# Side-chain swaps in a nanobody modelled against a DED domain-containing protein

The starting design was a 125-residue nanobody set against a largely helical surface of a DED domain-containing protein from Bacilli. Nothing was measured in the laboratory: every structure and outcome was computed.

Target sequence: MANLKRNMIELVTDVKEGELVTKKYLTPPFIPLTVVYTAIDLISEIEKENKASEKDLIDKLIDFVAKDLYKEQFSKDELINGLHAPDAIGVLQAQIMFIAQGQQSDETKKFLEKKN

Starting nanobody: QVQLQESGGGLVQAGGSLRLSCAASGRTLSRYVIGWFRQAPGKEREFVAAIRLSSGITKYVDSVKGRFTISRDNSKNTVYLEMNSLKPEDTAVYYCGAGLFWRSYAYTDSSYLYWGQGTQVTVSS

Backbone model:
């Protein structure tokens, strides 16, 4: 029971004198199947591409991560402003794939190893 | 979960040809975009070509158009990069990546989730 899969996201909260201040968040210890259905629907929408703009799909991905996956441990604005822009799309994709396919990120594995 | 393995690199004379393979393991990946990128020593990784597996539609960087062809074999879960009329400036480590976005993000390496280990292509003058 204590070994339920969780994922981690690291967000920048401040920049002080050229140094990043970050905070790490874990997905909730229990994630209901309804979150998986939401993720699958969103991935299917991304595949279609002919229906929504790329920006709209990214906005939906941001909403999913902040609201559905991390249960508002951070706000949408904190997510948008906390991701380094060149890496943001990859980070967001990794989060939705964790829930859709159950794959923990390497960063999560390292973080959980340190806590033990 | 997608695991990618590149093969087919090597040493070739200018004007020659090589075919790279990107074999993907796991379930069929019709939803993914597969992109080829390359990185020469001291340079940033740059986009070469991409294919959307669901449709077979392709994209190329201008410098390789007419010389390189990306294709797929969905039955073998493999993507190919056929490189013709090779030039010394094509010398690089070639990587294949898999991601979800086709439009503008197909060109951006940080938008790809999974990566192979790379295969060296060296074109001698």
């Amino acid at each position: 029971m204590a070994n339920l899969k969780r994922n981690m996201i690291e967000l920048v909260t401040d920049v002080k004198e050229g140094e990043l201040v970050t905070k790490k968040y874990l997905t909730p210890p229990f994630i209901p199947l309804t979150v998986v259905y939401t993720a699958i629907d969103l991935i299917s929408e991304i595949e279609k591409e002919n229906k929504a703009s790329e920006k709209d799909l990214i906005d939906k991905l941001i909403d999913f991560v902040a609201k559905d996956l991390y249960k508002e441990q951070f706000s949408k604005d904190e997510l948008i402003n906390g991701l380094h822009a060149p890496d943001a799309i990859g980070v967001l994709q990794a989060q939705i794939m964790f829930i859709a396919q159950g794959q923990q990120s390497d960063e999560t594995k390292k973080f959980l190893e340190k806590k033990n | 979960q997608v695991q990618l393995q590149e093969s087919g690199g090597g040493l070739v004379q200018a004007g020659g040809s090589l075919r790279l393979s990107c074999a993907a393991s796991g379930r069929t990946l019709s939803r993914y975009v597969i992109g080829w990128f390359r990185q020469a020593p001291g340079k940033e990784r740059e986009f070469v070509a991409a294919i959307r597996l669901s449709s077979g539609i392709t994209k190329y960087v201008d410098s390789v158009k007419g010389r390189f062809t990306i294709s797929r074999d969905n039955s073998k879960n493999t993507v190919y990069l056929e490189m013709n009329s090779l030039k010394p400036e094509d010398t690089a480590v070639y990587y294949c990546g898999a991601g979800l976005f086709w439009r503008s993000y197909a060109y951006t390496d940080s938008s790809y989730l999974y990566w192979g280990q790379g295969t060296q292509v060296t074109v001698s003058s």

Residues are numbered sequentially along each chain, not by an antibody scheme. The binder's CDR3 loop supplied most of the interface, with Phe101 among the target's Ile46, Leu61, Ile89 and Gln93. Around it, the binder's Arg31, Arg52 and Arg103 formed salt bridges with the target's Glu47 or Glu49. This served as the first working design.

## 1. Ser54→Arg + Leu100→Ser

The predicted verdict on Ser54→Arg + Leu100→Ser was a loss, and the mutant could not be placed reliably. The binder's Leu100 had rested against the target's Gln93, while Ser54 only grazed Glu47. Serine may have offered too little packing surface, or arginine too much bulk.

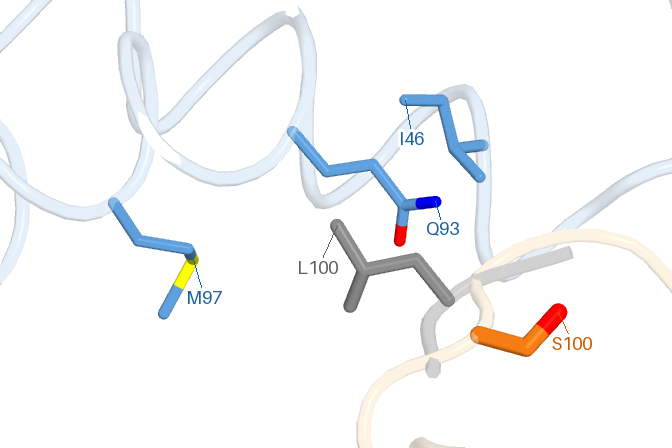
Leu100→Ser laid onto the earlier pose near Ile46, Gln93 and Met97, with the old side chain gray, the new orange and target residues blue. Here and below, any dashes link polar atoms that lie close in one sampled model; the discussion ignores those that don't recur across predictions.

## 2. Arg31→Phe + Tyr105→Asp

With Arg31→Phe + Tyr105→Asp, predicted affinity fell below the working design's, and no dependable pose emerged. Phenylalanine could not reproduce Arg31's hydrogen bond to the target's Ser44 or its salt bridge with Glu47. Aspartate probably suited Tyr105's neighbours poorly, since the target's Glu54 is acidic and Ile58 and Ile89 are nonpolar.

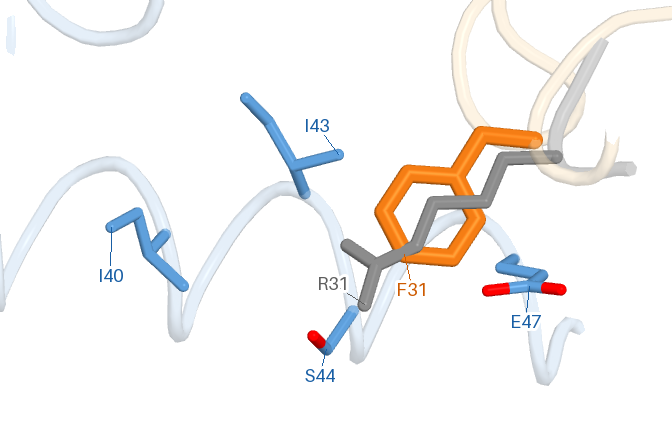
Arg31→Phe laid onto the earlier pose, with the target's Ile40, Ile43, Ser44 and Glu47.

## 3. Arg31→Thr + Leu113→Arg

In short, Arg31→Thr + Leu113→Arg was expected to bind worse. Its placement was uncertain, but threonine lacks the charge to pair with the target's Glu47. The binder's Leu113 had lain against the target's Gln93, Ala94 and Met97, a patch with no acid to welcome arginine.

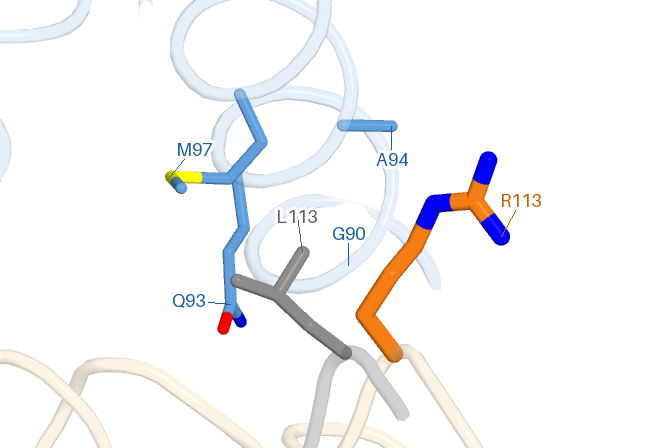
Leu113→Arg beside the target's Gly90, Gln93, Ala94 and Met97.

## 4. Leu29→Asn + Ser30→Ile + Ser110→Leu

Once Leu29→Asn + Ser30→Ile + Ser110→Leu was made, the predicted grip loosened and the pose became unreliable. The binder's Leu29 and Ser30 had made little or no contact. Leucine could not replace the hydroxyl of Ser110, which had hydrogen-bonded to the backbone of the target's Pro86, but these sparse contacts did not establish a cause.

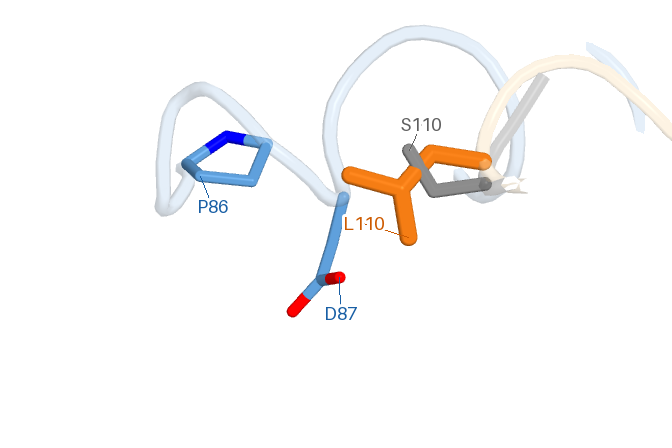
Ser110→Leu laid onto the earlier pose, near the target's Pro86 and Asp87.

## 5. Arg31→Ile + Phe101→Lys + Tyr105→Leu

Arg31→Ile + Phe101→Lys + Tyr105→Leu was judged a predicted loss, without a trustworthy pose. It removed the charge that paired with the target's Glu47 and both rings that touched its Ile89. Lysine in Phe101's largely nonpolar pocket was plausibly costly, although the three swaps could not be separated.

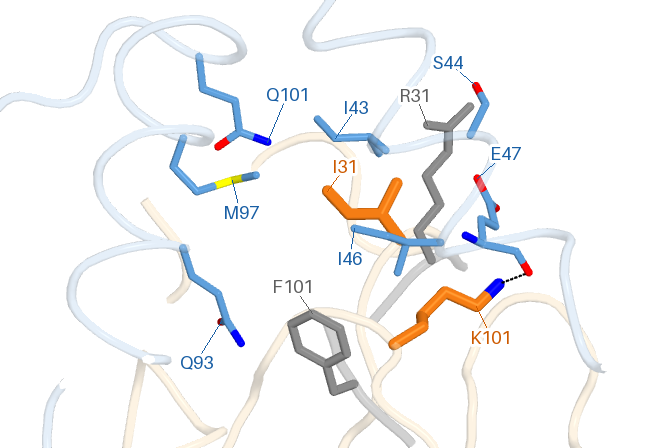
Phe101→Lys and Arg31→Ile, with target residues including Ile46, Glu47 and Gln93.

## 6. Phe101→Leu + Ser104→Thr + Tyr114→His

Predicted affinity diminished with Phe101→Leu + Ser104→Thr + Tyr114→His, and the binder found no convincing position. Leucine remained nonpolar but may have underfilled Phe101's pocket. Threonine's extra methyl might have disturbed Ser104's hydrogen bonds to the target's Glu54. The binder's Tyr114 had only brushed the target's Met97 and Gln101.

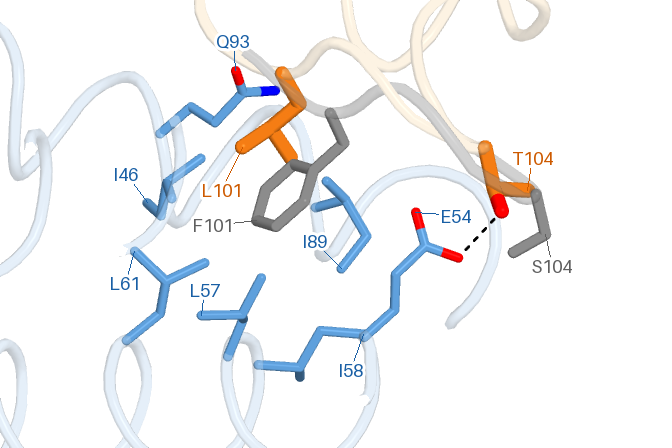
Phe101→Leu and Ser104→Thr, with target residues including Ile46, Glu54, Leu61 and Ile89.

## 7. Ser30→Ile + Ser110→Leu + Ser111→Gly

For Ser30→Ile + Ser110→Leu + Ser111→Gly, the prediction was better binding, and it became the working design. The binder's Leu110 traded a hydrogen bond for nonpolar contact with the target's Pro86. Gly111 kept the backbone hydrogen bond to the target's Gln93, Ile30 made no lasting contact, and Tyr114 gained a hydrogen bond to the target's Gln103.

Mutant 4 had shared the first two swaps. The difference therefore lay in keeping Leu29 or in adding glycine, whose flexibility may have helped the loop settle.

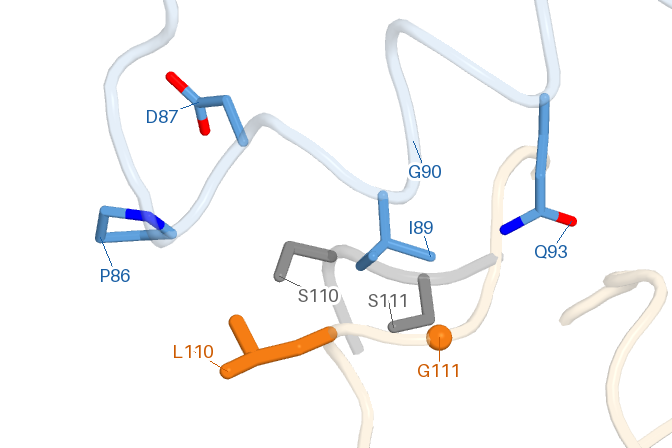
Ser110→Leu and Ser111→Gly, with target residues including Pro86, Gly90 and Gln93.

## 8. Arg103→Tyr + Leu113→Ala

After Arg103→Tyr + Leu113→Ala, the binder was predicted to grip more tightly than the working design, and both swaps were carried forward. Tyr103 gave up arginine's salt bridge with the target's Glu49 but kept a hydrogen bond to its backbone and lay along Glu49, Asn50 and Lys51. A broad ring may have suited this loop and helix edge better than a positive charge near lysine. The binder's Ala113 still touched the target's Gln93 and Ala94, suggesting that a small side chain sufficed.

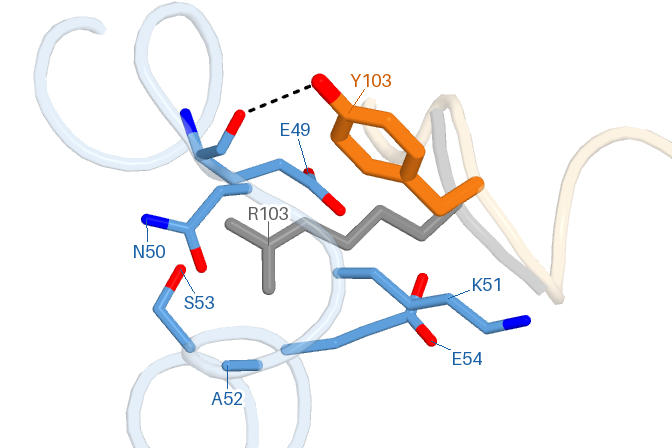
Arg103→Tyr beside the target's stretch from Glu49 to Glu54.

## 9. Tyr32→Gly + Tyr103→Ala

The computed verdict on Tyr32→Gly + Tyr103→Ala was a large loss. The binder's Tyr32 had leaned on the target's Met97 and hydrogen-bonded to Gln101, while Tyr103 had covered Glu49 to Lys51. Neither replacement held a contact, and the pose changed, suggesting that one or both rings had helped to orient the nanobody.

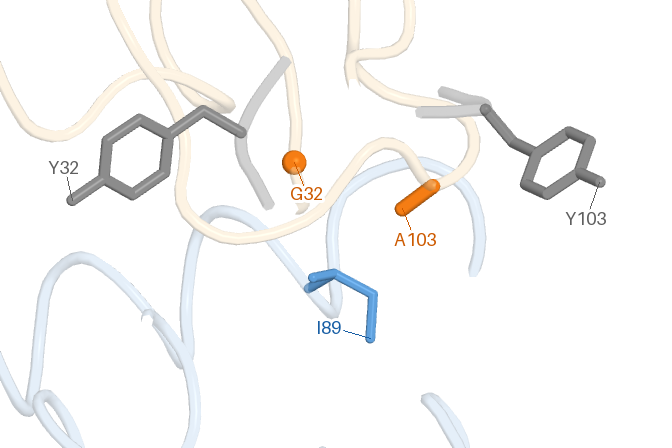
Tyr103→Ala and Tyr32→Gly, with the old binder laid onto the new pose and the target's Ile89 drawn.

## 10. Thr28→Asn + Leu29→Asn

Predicted affinity improved with Thr28→Asn + Leu29→Asn, which became the working design. Both asparagines only skimmed the target near Gln101, against which Leu29 had packed, while the binder's Ser54 gained contact with the target's Glu47. Polar side chains may have suited this rim, but the contacts did not clearly explain the gain. Leu29→Asn had also appeared in mutant 4, so its effect may have depended on the accompanying swaps.

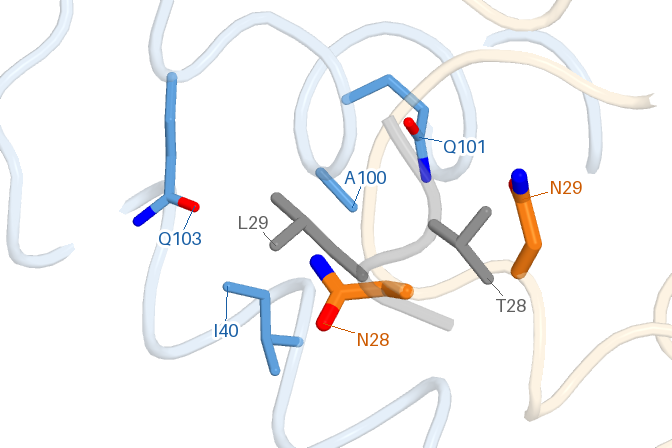
Thr28→Asn and Leu29→Asn near the target's Ile40, Ala100, Gln101 and Gln103.

## 11. Asn28→Val + Asn29→Thr + Ser54→Asn

Put briefly, Asn28→Val + Asn29→Thr + Ser54→Asn was expected to bind far worse. The binder's Thr29 pressed against the target's Gln101, but Val28 made no steady contact and Asn54 lost serine's hydrogen bond to the target's Glu47. The binder's Arg27 rearranged its contacts, and Arg31 let go of the target's Ser44. The new contacts apparently did not make up for those lost around Ser44 and Glu47.

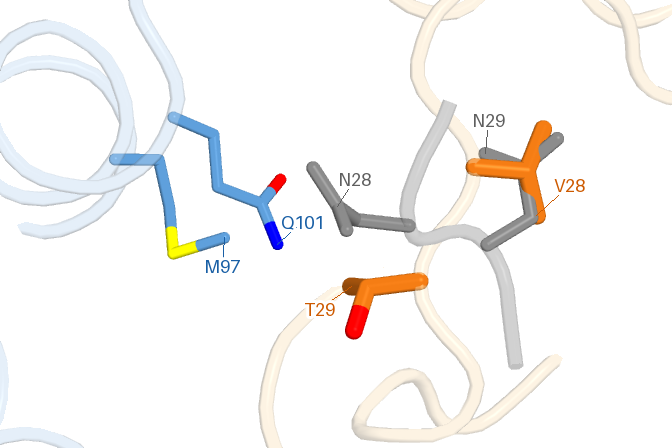
Asn28→Val and Asn29→Thr, with the old binder laid onto the new pose near the target's Met97 and Gln101.

## 12. Gly26→Asn + Phe101→Lys

Once Gly26→Asn + Phe101→Lys was made, the modelled grip was far looser, with no credible pose. The binder's Gly26 had hardly reached the target's Gln101, whereas Phe101 was enclosed by the target's Ile46, Glu54, Leu57, Ile58, Leu61 and Gln93. As in mutant 5, burying a charge there seemed the likeliest cause, though losing glycine could also have strained CDR1.

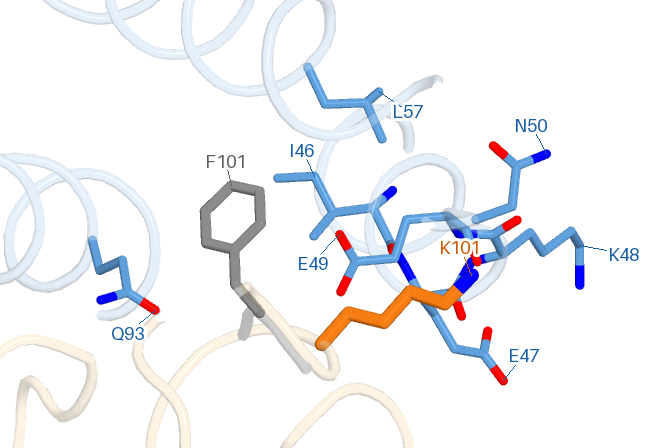
Phe101→Lys laid onto the earlier pose, with target residues including Ile46, Leu57 and Gln93.

## 13. Phe101→Ser + Tyr103→Gln

Phe101→Ser + Tyr103→Gln registered as a large predicted loss, and its position was unresolved. Serine would have left Phe101's pocket mostly empty, and glutamine lacked the flat face that Tyr103 had presented to the target's Glu49, Asn50 and Lys51. Every replacement of Phe101 had accompanied a predicted loss, although none was tested alone.

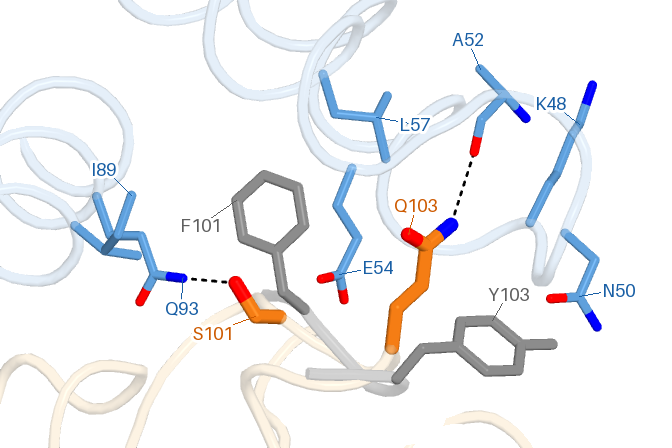
Tyr103→Gln and Phe101→Ser, with target residues including Asn50, Glu54, Leu57 and Ile89.

## 14. Arg27→Asn + Arg52→Asn + Leu100→Tyr

Predicted affinity dropped sharply with Arg27→Asn + Arg52→Asn + Leu100→Tyr, and no reliable complex emerged. Asn52 could not sustain the salt bridge with the target's Glu49. Tyrosine may have crowded the space that Leu100 filled among the target's Ile43, Ile46, Gln93 and Met97. The binder's Arg27 had bonded to the target's Gln101 through its backbone, making that swap harder to interpret.

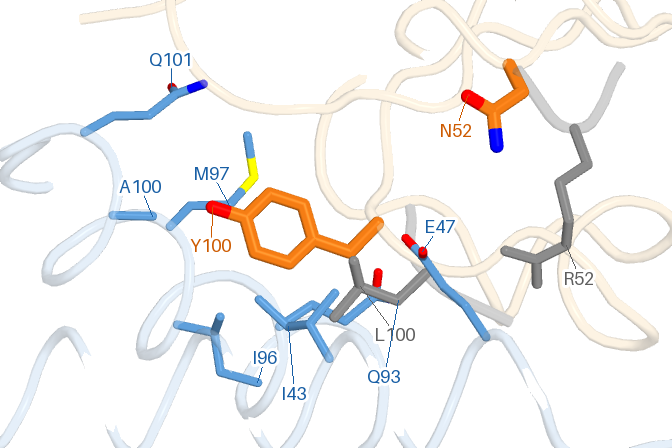
Leu100→Tyr and Arg52→Asn, with target residues including Ile43, Glu47, Gln93 and Met97.

## 15. Asn28→Asp + Arg31→Asn

The short account of Asn28→Asp + Arg31→Asn was much weaker predicted binding. The binder's Asn31 still touched the target's Ile43 and Glu47 but lost arginine's salt bridge and its hydrogen bond to Ser44. Asp28 made no steady contact, and Arg27 lost its bond to the target's Gln101. A new backbone hydrogen bond between the binder's Leu110 and the target's Gly90 apparently did not compensate.

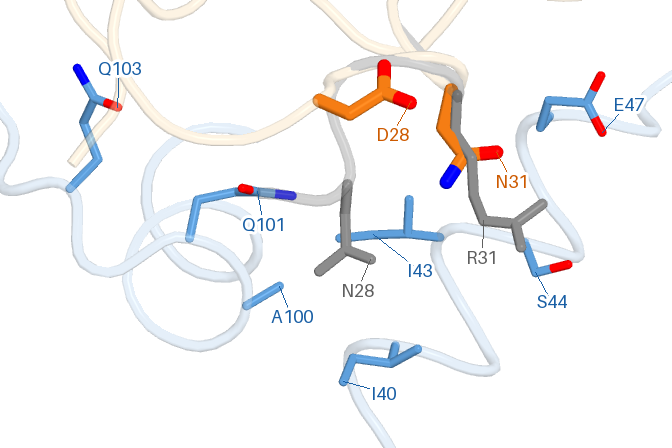
Arg31→Asn and Asn28→Asp, with target residues including Ser44, Glu47 and Gln101.

## What the predictions favored

The best design was mutant 10, carrying Thr28→Asn + Leu29→Asn + Ser30→Ile + Arg103→Tyr + Ser110→Leu + Ser111→Gly + Leu113→Ala. It was predicted to bind far better than the starting design, although its modelled interface was only moderately confident.

Final nanobody: QVQLQESGGGLVQAGGSLRLSCAASGRNNIRYVIGWFRQAPGKEREFVAAIRLSSGITKYVDSVKGRFTISRDNSKNTVYLEMNSLKPEDTAVYYCGAGLFWYSYAYTDLGYAYWGQGTQVTVSS

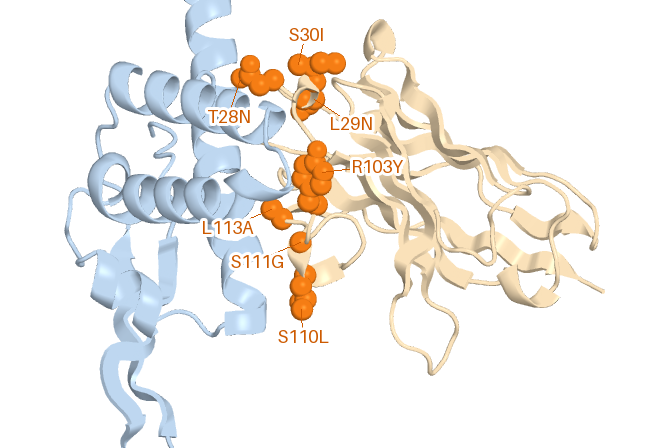
The final complex, with the target pale blue, the binder pale orange and side chains that differ from the start as orange spheres.

Because swaps always came in groups, preferences at single positions remained inferences. The predictions favored a nonpolar centre, with the binder's Phe101 filling the pocket lined by the target's Ile46, Leu57, Ile58 and Leu61, and Leu100 beside it. Tyrosines at binder positions 32, 103 and 105 covered the surrounding surface. The target's Glu47, Glu49 and Glu54 were best served by the binder's Arg31, Arg52, Ser54 and Ser104, through salt bridges and hydrogen bonds. Further along CDR3, leucine at 110 suited the target's Pro86, and small residues at 111 and 113 fitted beside its Gln93. Asparagines suited the rim at binder positions 28 and 29.

The predictions disfavored shrinking or charging position 101, changing the size of Leu100, removing Arg31 or Arg52, stripping the tyrosine rings, and placing an acid at 105 or an arginine at 113.